# Side-chain changes in a minibinder against 2-C-methyl-D-erythritol 2,4-cyclodiphosphate synthase

Target sequence: MFRVGFGQDSHRFSHDPNKKLILGGIEIMEEKGLKGNSDADVVIHAICAAIEQALGRVNFSVYADEMCKDGITDSVEYLKIAIVHMKEDGYKINNLGISIEAKTPKILPIEDKIKNRLVEILDIGKNRIGINATSGKGLTAFGQSEGIQVFAIVSLIKNEKN

Starting minibinder, 76 residues: GEEEEKEEELKVLREMLSQLNGIADPAFRFLNFLRSLAKEGIEKEIAEKAIKEVEKFLRKLDRIDDIIWARVDEVQ

Here is the predicted structure of the unmutated complex.
């Protein structure tokens, strides 16, 4: 049995010099962080949304907002919940596609670090994760350095013994 | 009408954000330069003092950004 989920998240940049930029569970140095009550990891958020959508469940914000109020601001903790839900429903990730629209940071130089971190969190083969990025040729607010938008698509397959 | 008034206010608010970014972006690049000097030990004491002042400046700009966006959210 096969399911597809699609997730989206976007955040504007913060001018707070103490707000770190966290993308896909890794800190990106010397860049503006994103506004938000959590670490604002827009990559992780999009993946959470994709997984929960594929399961036909409510969006991850339902539990993540409460976790954040309780002081849990690391978005990897939200993704762990989505992974638990996926395993409870008897699914595993087949593949994950991530599309990033941003002027800054440039994604290509940091792509491998992001993939490696996601491999650790998701416990899936690196070749099951694809990332692409674009500035959108400056046609949107994200391509004009106002923030970052991420889409994630995930395919899930049932854990079945034949 | 009401739609035209909202459009005009949103245009002004967007211009305010644009001008704010024109100040914040160079200040952030200056901060990164100062941090690189301090990390390399070049004029470290002066660089660290300057870093603190630029950080204060950027936090104020971030507060102004929040004020403007709060109004954008009300109008939209």

The site on the target, 2-C-methyl-D-erythritol 2,4-cyclodiphosphate synthase, consisted mostly of loops and was rich in charged residues. Binder helix 1 lay against target H15 and the E30–K32 stretch. Helix 2 covered target P17 and presented an acidic cluster, D62, D65 and D66, toward target R12 and K35.

All structures and binding changes were computed, not measured in the lab. Each mutant was made from and compared with the reference, the best design up to that point.

## 1. A24Q/E55L/L58S/W69K

The A24Q/E55L/L58S/W69K mutant scored far below the starting design. Binder A24 had rested on target H15, E55 and L58 on P17, and W69 on R12. The mutant could not be placed reliably. Serine may have removed nonpolar cover from the proline, and lysine may have been repelled by R12, but the changes were not separated.

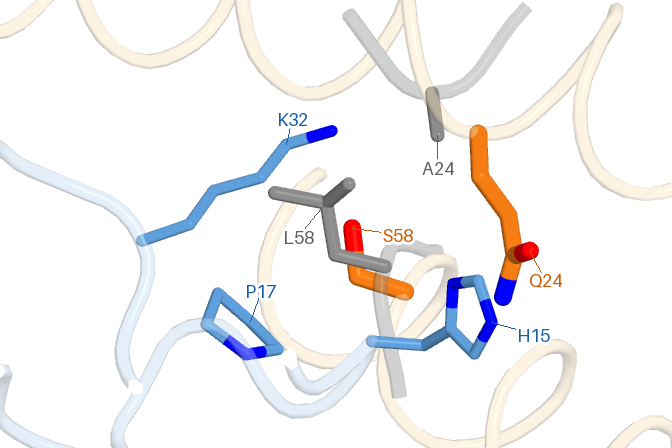
A24Q and L58S near target H15, P17 and K32, with old side chains in gray, new ones in orange and target residues in blue. Each close-up shows one of several predicted models, with close polar atoms joined by dashes; the text follows the consensus of the predictions, so the two can differ.

## 2. F28M/W69R

F28M/W69R was predicted to weaken binding. Binder F28 had lain against target E31 and K32, whereas methionine touched P17 and K32, and binder N32 lost its hold on target E30. R69 still met target R12, as the tryptophan had, but brought a like charge beside it. That repulsion was a plausible cost, although either change could have contributed.

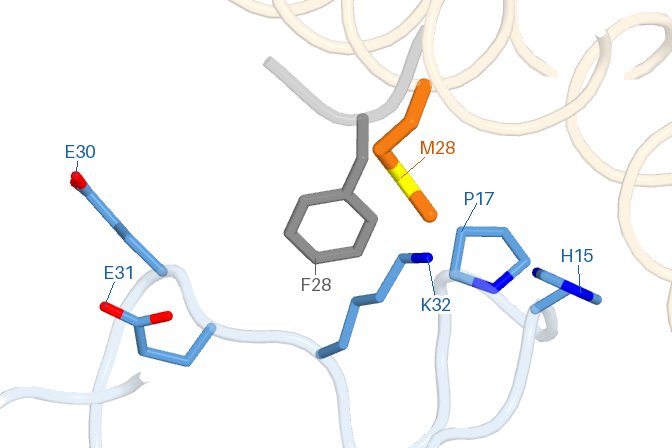
F28M with target H15, P17, E30, E31 and K32.

## 3. D65E

D65E scored below the reference. The aspartate had formed salt bridges with target R12 and K35 while touching H15. Glutamate kept the K35 bridge and added a hydrogen bond to H15, but lost R12, and binder N32 and R59 lost contacts elsewhere. Because the charge was unchanged, the extra methylene probably fitted this position less well.

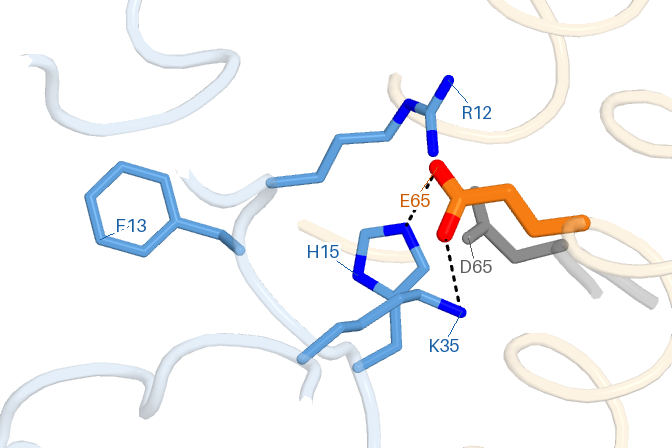
D65E with target R12, F13, H15 and K35.

## 4. D62Q

D62Q left predicted binding essentially unchanged and was not kept. Glutamine preserved the aspartate's hydrogen bonds to target S14 and the H15 backbone. The like-charge pairing with target D16 disappeared, but so did the salt bridges from binder positions 62 and 65 to K35. These effects may have cancelled, suggesting that position 62 did not require a charge.

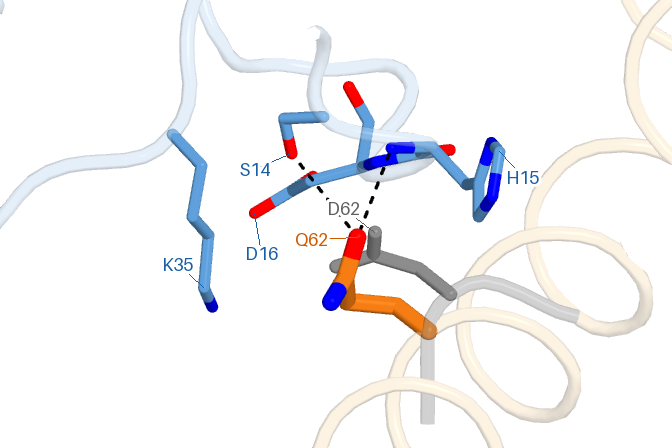
D62Q with target S14, H15, D16 and K35.

## 5. N21E/A24M

Weaker binding was predicted for N21E/A24M. Both positions kept their contacts with target H15, and E21 added a salt bridge to K32. Binder D65, however, disengaged from target R12 and H15, while binder D73 paired with R12. The larger methionine may have crowded the histidine's surroundings, though its effect was not isolated.

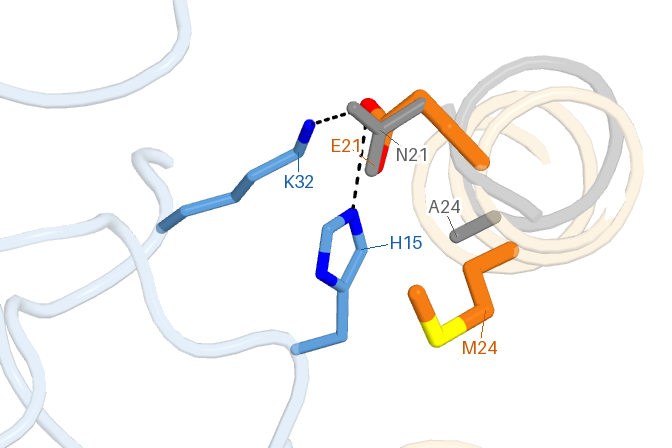
N21E and A24M with target H15 and K32.

## 6. F28N

The F28N mutant scored below the reference. The phenyl ring had covered target E31 and K32, whereas asparagine found no lasting partner. Nearby, binder D25 lost its salt bridge to K32, and binder N32 parted from E30. A large nonpolar side chain at position 28 probably helped seat this part of helix 1 against the loop.

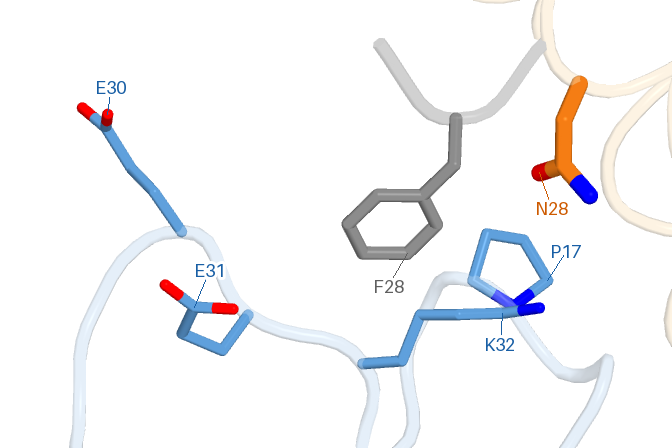
F28N with target P17, E30, E31 and K32.

## 7. N32Y

N32Y scored about level with the reference and was not adopted. Asparagine had hydrogen-bonded to the backbone of target E30. Tyrosine lay across E30 and E31 and bonded to the K32 backbone instead, while binder F28 shifted from E31 toward H15 and P17. The site apparently had room for an aromatic ring here, with no net gain from this one.

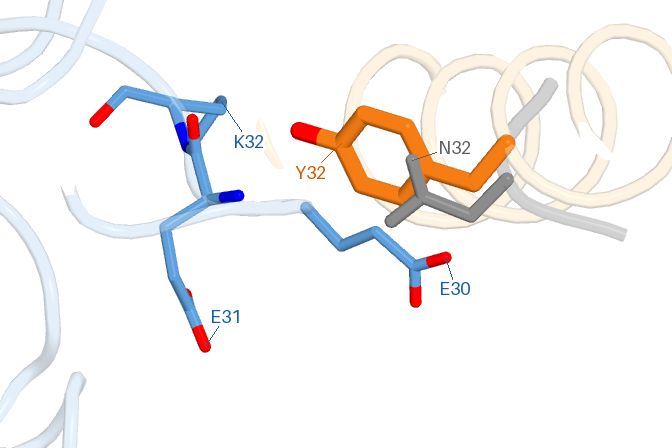
N32Y with target E30, E31 and K32.

## 8. D25L/F28I/L31F/L58V

D25L/F28I/L31F/L58V was predicted to weaken binding greatly, and no dependable binding mode emerged. D25L removed the carboxylate that had paired with target K32. The other changes reshaped the nonpolar surface where binder F28 had met E31 and K32, L58 had met P17, and L31 had grazed it. Lost charge pairing and a poorer fit of the β-branched side chains were both possible causes.

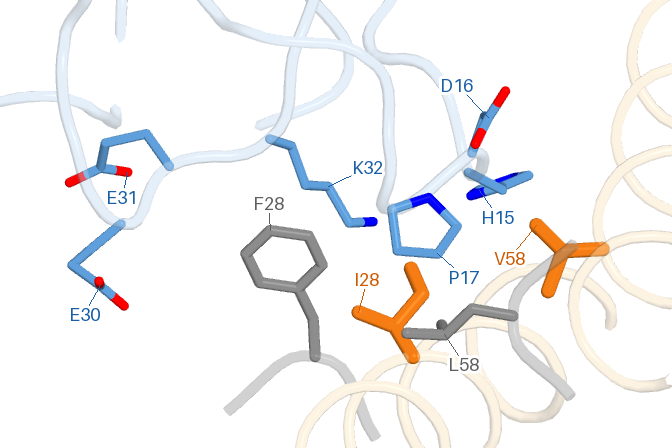
F28I and L58V with target H15, D16, P17, E30, E31 and K32.

## 9. D62R

D62R alone scored far below the reference, leaving the binder's position uncertain. The aspartate had been closely engaged with target S14, H15, D16 and K35. Since neutral glutamine was tolerated, loss of the negative charge was an unlikely explanation. Arginine was more probably too long for the space, or repelled by K35.

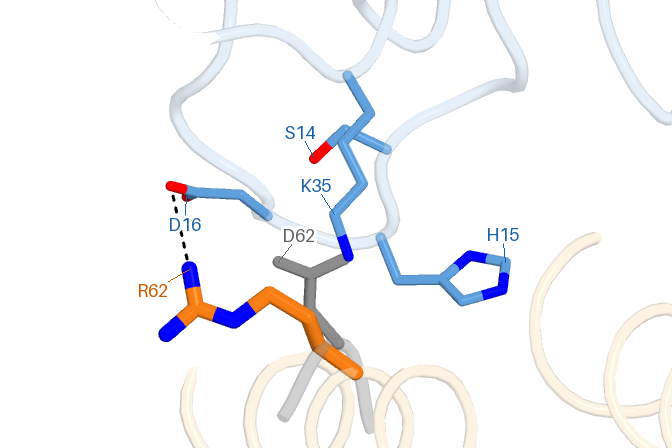
D62R with target S14, H15, D16 and K35.

## 10. F28E/L31I/N32H/R59H

Much weaker binding was predicted for F28E/L31I/N32H/R59H, whose new contacts could not be assigned. Binder F28 and N32 had engaged target E30–K32, while L31 and R59 bordered P17. Placing a carboxylate near E30 and E31 in place of the phenyl ring may have combined repulsion with lost packing, but the other changes could also have mattered.

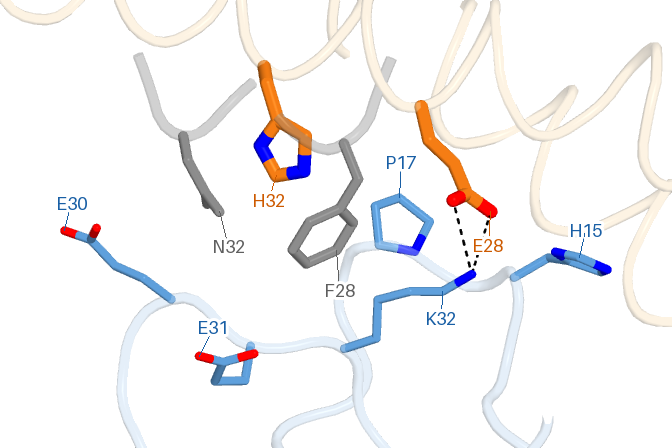
F28E and N32H with target H15, P17, E30, E31 and K32.

## 11. F28M/N32W/E43K/E74A

F28M/N32W/E43K/E74A made no appreciable difference to predicted binding, so the starting design remained the reference. M28 kept target K32 and exchanged E31 for H15 and P17. W32 covered E30 and E31 but lacked the asparagine's backbone hydrogen bond. Binder positions 43 and 74 stayed off the interface. Methionine was thus tolerated in this setting, hinting that W69R had been the costlier change in mutant 2.

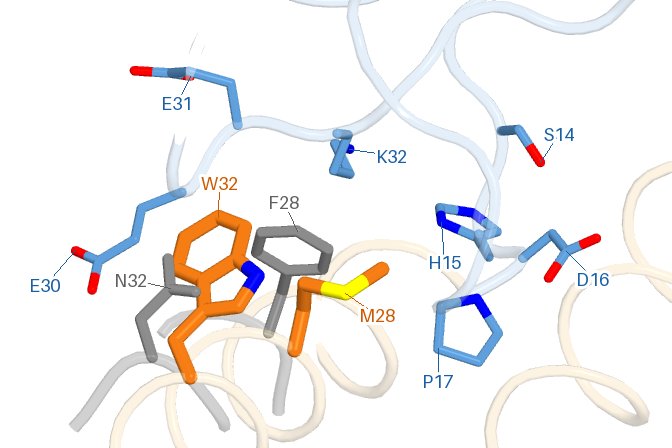
F28M and N32W with target S14, H15, D16, P17, E30, E31 and K32.

## 12. N32W/D62N

N32W/D62N scored above the starting design and became the reference. In place of the asparagine's bond to target E30, the indole spread over E30, E31 and K32, and binder F28 moved onto H15 and P17. N62 hydrogen-bonded to the backbones of target H15 and D16, and a hydrogen bond replaced the salt bridge to K35. Broader packing and relief of the repulsion from D16 may both have helped; neither change was tested alone.

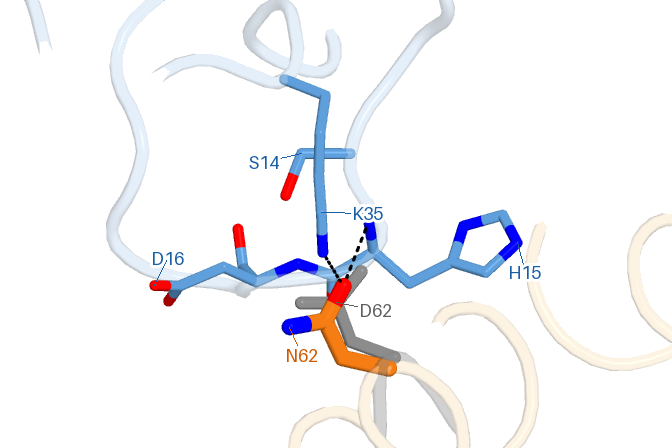
D62N with target S14, H15, D16 and K35.

## 13. N21Q/D25Q/D65K/D66H

The N21Q/D25Q/D65K/D66H mutant scored far below the new reference and had no well-defined placement. Binder N21 and D65 had contacted target H15, while D25 and D66 had paired with K32 and K35, respectively. Stripping acids from a surface that faced lysines, and adding a lysine to it, probably spoiled the charge match.

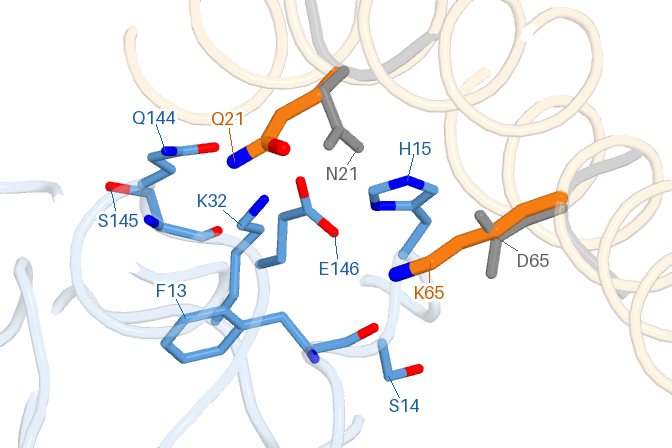
D65K and N21Q, with the mutant superimposed on the earlier design's pose, beside target F13, S14, H15, K32, Q144, S145 and E146.

## 14. N21R

N21R was predicted to strengthen binding and was carried forward. Asparagine had hydrogen-bonded to target H15, whereas arginine reached the backbone of Q144, in a separate segment of the target. Binder N62 also gained a hydrogen bond to S14. The long side chain and its hydrogen-bond donors probably helped by extending the interface.

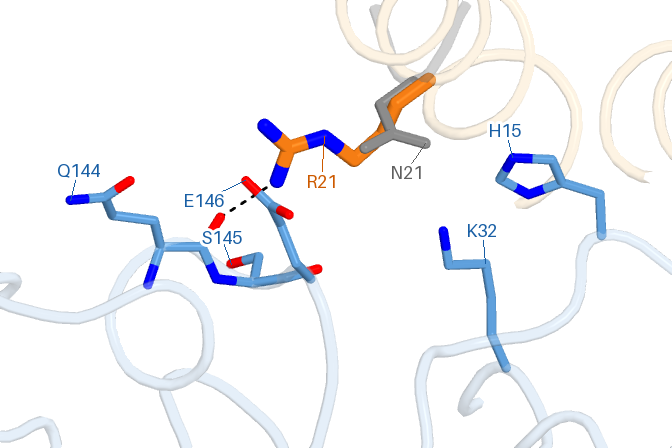
N21R with target H15, K32, Q144, S145 and E146.

## 15. I51V

I51V scored on a par with the reference and was not retained. Neither side chain at this helix 2 position made sustained contact with the target. Binder R35 gained a hydrogen bond to target N18 and binder N62 lost its bond to S14, with no evident net effect.

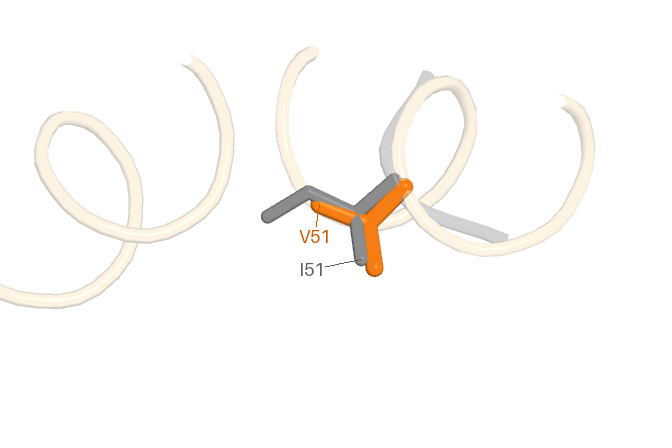
I51V, with no target residue near enough to be drawn.

## 16. A24Y/W69D

A24Y/W69D was predicted to weaken binding sharply, and the modelled complex was too uncertain to interpret. Binder A24 had sat against target H15, where tyrosine may have been too bulky. Aspartate offered a charge complementary to target R12 but removed the broad ring that had lain against it. Either change could have accounted for the loss.

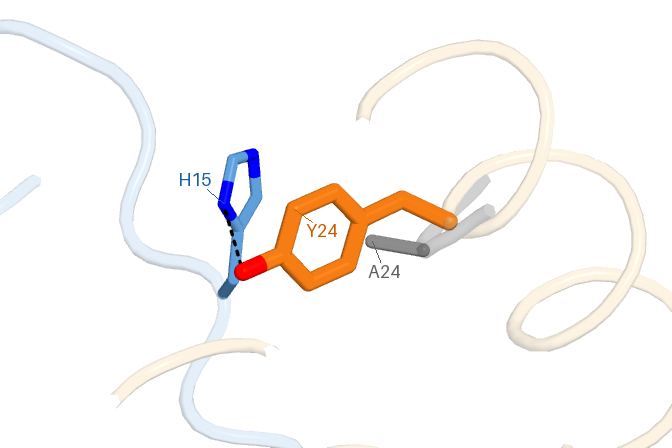
A24Y with target H15.

## 17. R21K/D65L

R21K/D65L scored far below the reference. Lysine lost the arginine's hydrogen bond to target Q144 and only brushed E146. L65 touched H15 as the aspartate had, but binder L20 and A24 came away from that histidine. New salt bridges, from binder R14 to target E146 and binder D73 to R12, did not compensate. The cost may have come from losing the guanidinium group, the acid near target K35, or both.

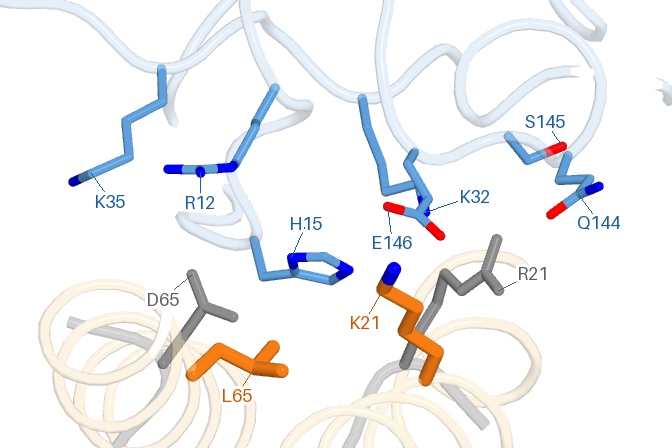
R21K and D65L with target R12, H15, K32, K35, Q144, S145 and E146.

## 18. E7Q/R29K/E43L/D66N

Stronger binding was predicted for E7Q/R29K/E43L/D66N, which became the reference. Of these positions only 66 held the target, and its salt bridge to K35 became a hydrogen bond. Elsewhere, binder R14 paired with target E146, W69 also reached E146, and R35 bonded to N18. The binder may have settled into a broader fit, but the contacts did not reveal which change was responsible.

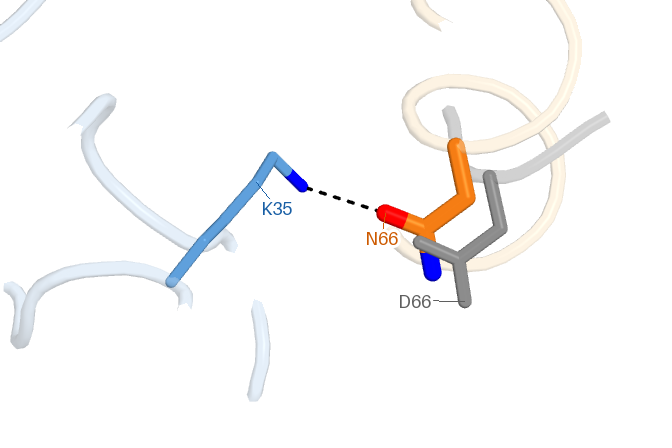
D66N with target K35.

## 19. L31Y/D65L

The L31Y/D65L mutant scored far below the reference. Y31 rested on target P17 as leucine had, but neighbouring binder R35 lost its hydrogen bonds to the P17 backbone and N18. L65 stayed against H15 but could not keep the aspartate's salt bridge to K35. Both mutants carrying D65L fell steeply, which pointed to a need for aspartate, although that change was never made alone.

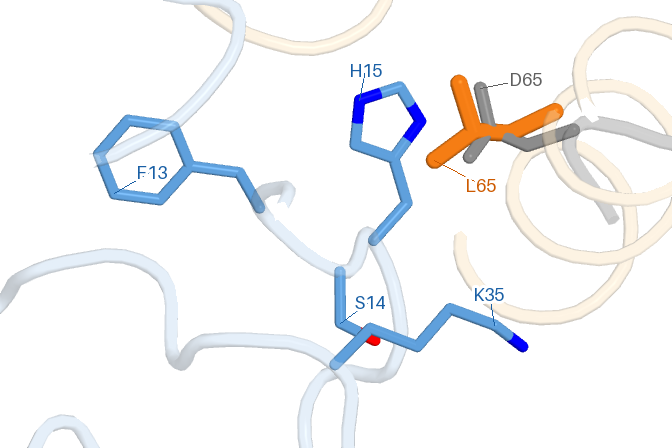
D65L with target F13, S14, H15 and K35.

## Final design and site preferences

The best design was mutant 18, which carried E7Q/N21R/R29K/N32W/E43L/D62N/D66N. It scored far above the start, and its interface was predicted with confidence.

Final sequence: GEEEEKQEELKVLREMLSQLRGIADPAFKFLWFLRSLAKEGILKEIAEKAIKEVEKFLRKLNRIDNIIWARVDEVQ

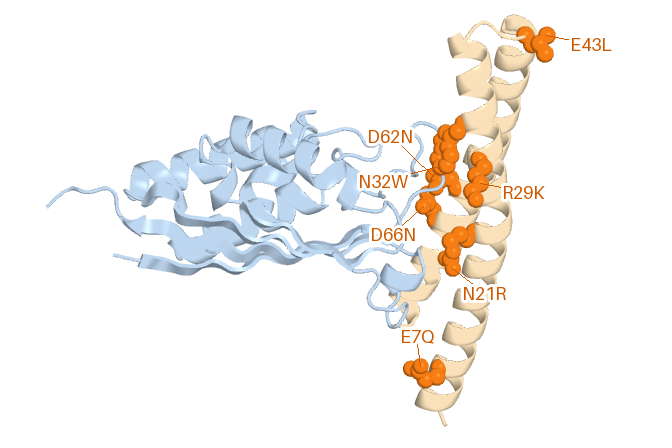
The whole final complex, with the target in pale blue, the binder in pale orange and side chains that differ from the start as orange spheres.

The predictions favored a binder that enclosed target H15 and P17 with mostly nonpolar side chains: L20, A24 and F28 at the histidine, and F28, L31 and L58 at the proline. Position 28 appeared to need a large nonpolar residue. Mutants with a larger residue at 24 or a smaller one at 58 all scored lower, though each carried other changes.

Around this core, the predictions favored arginine at 21, reaching target Q144 and S145, and tryptophan at 32 over E30 and E31 together with asparagine at 62, bonded to the H15–D16 backbone. The best design kept aspartates at 25 and 65 opposite target K32 and K35, and tryptophan at 69 against R12, while a neutral amide sufficed at 66.

The changes most clearly disfavored were asparagine at 28, arginine at 62 and the longer acid at 65. Combined changes also argued against a nonpolar or basic residue at 65, removal of the acid at 25, and a charged replacement for W69.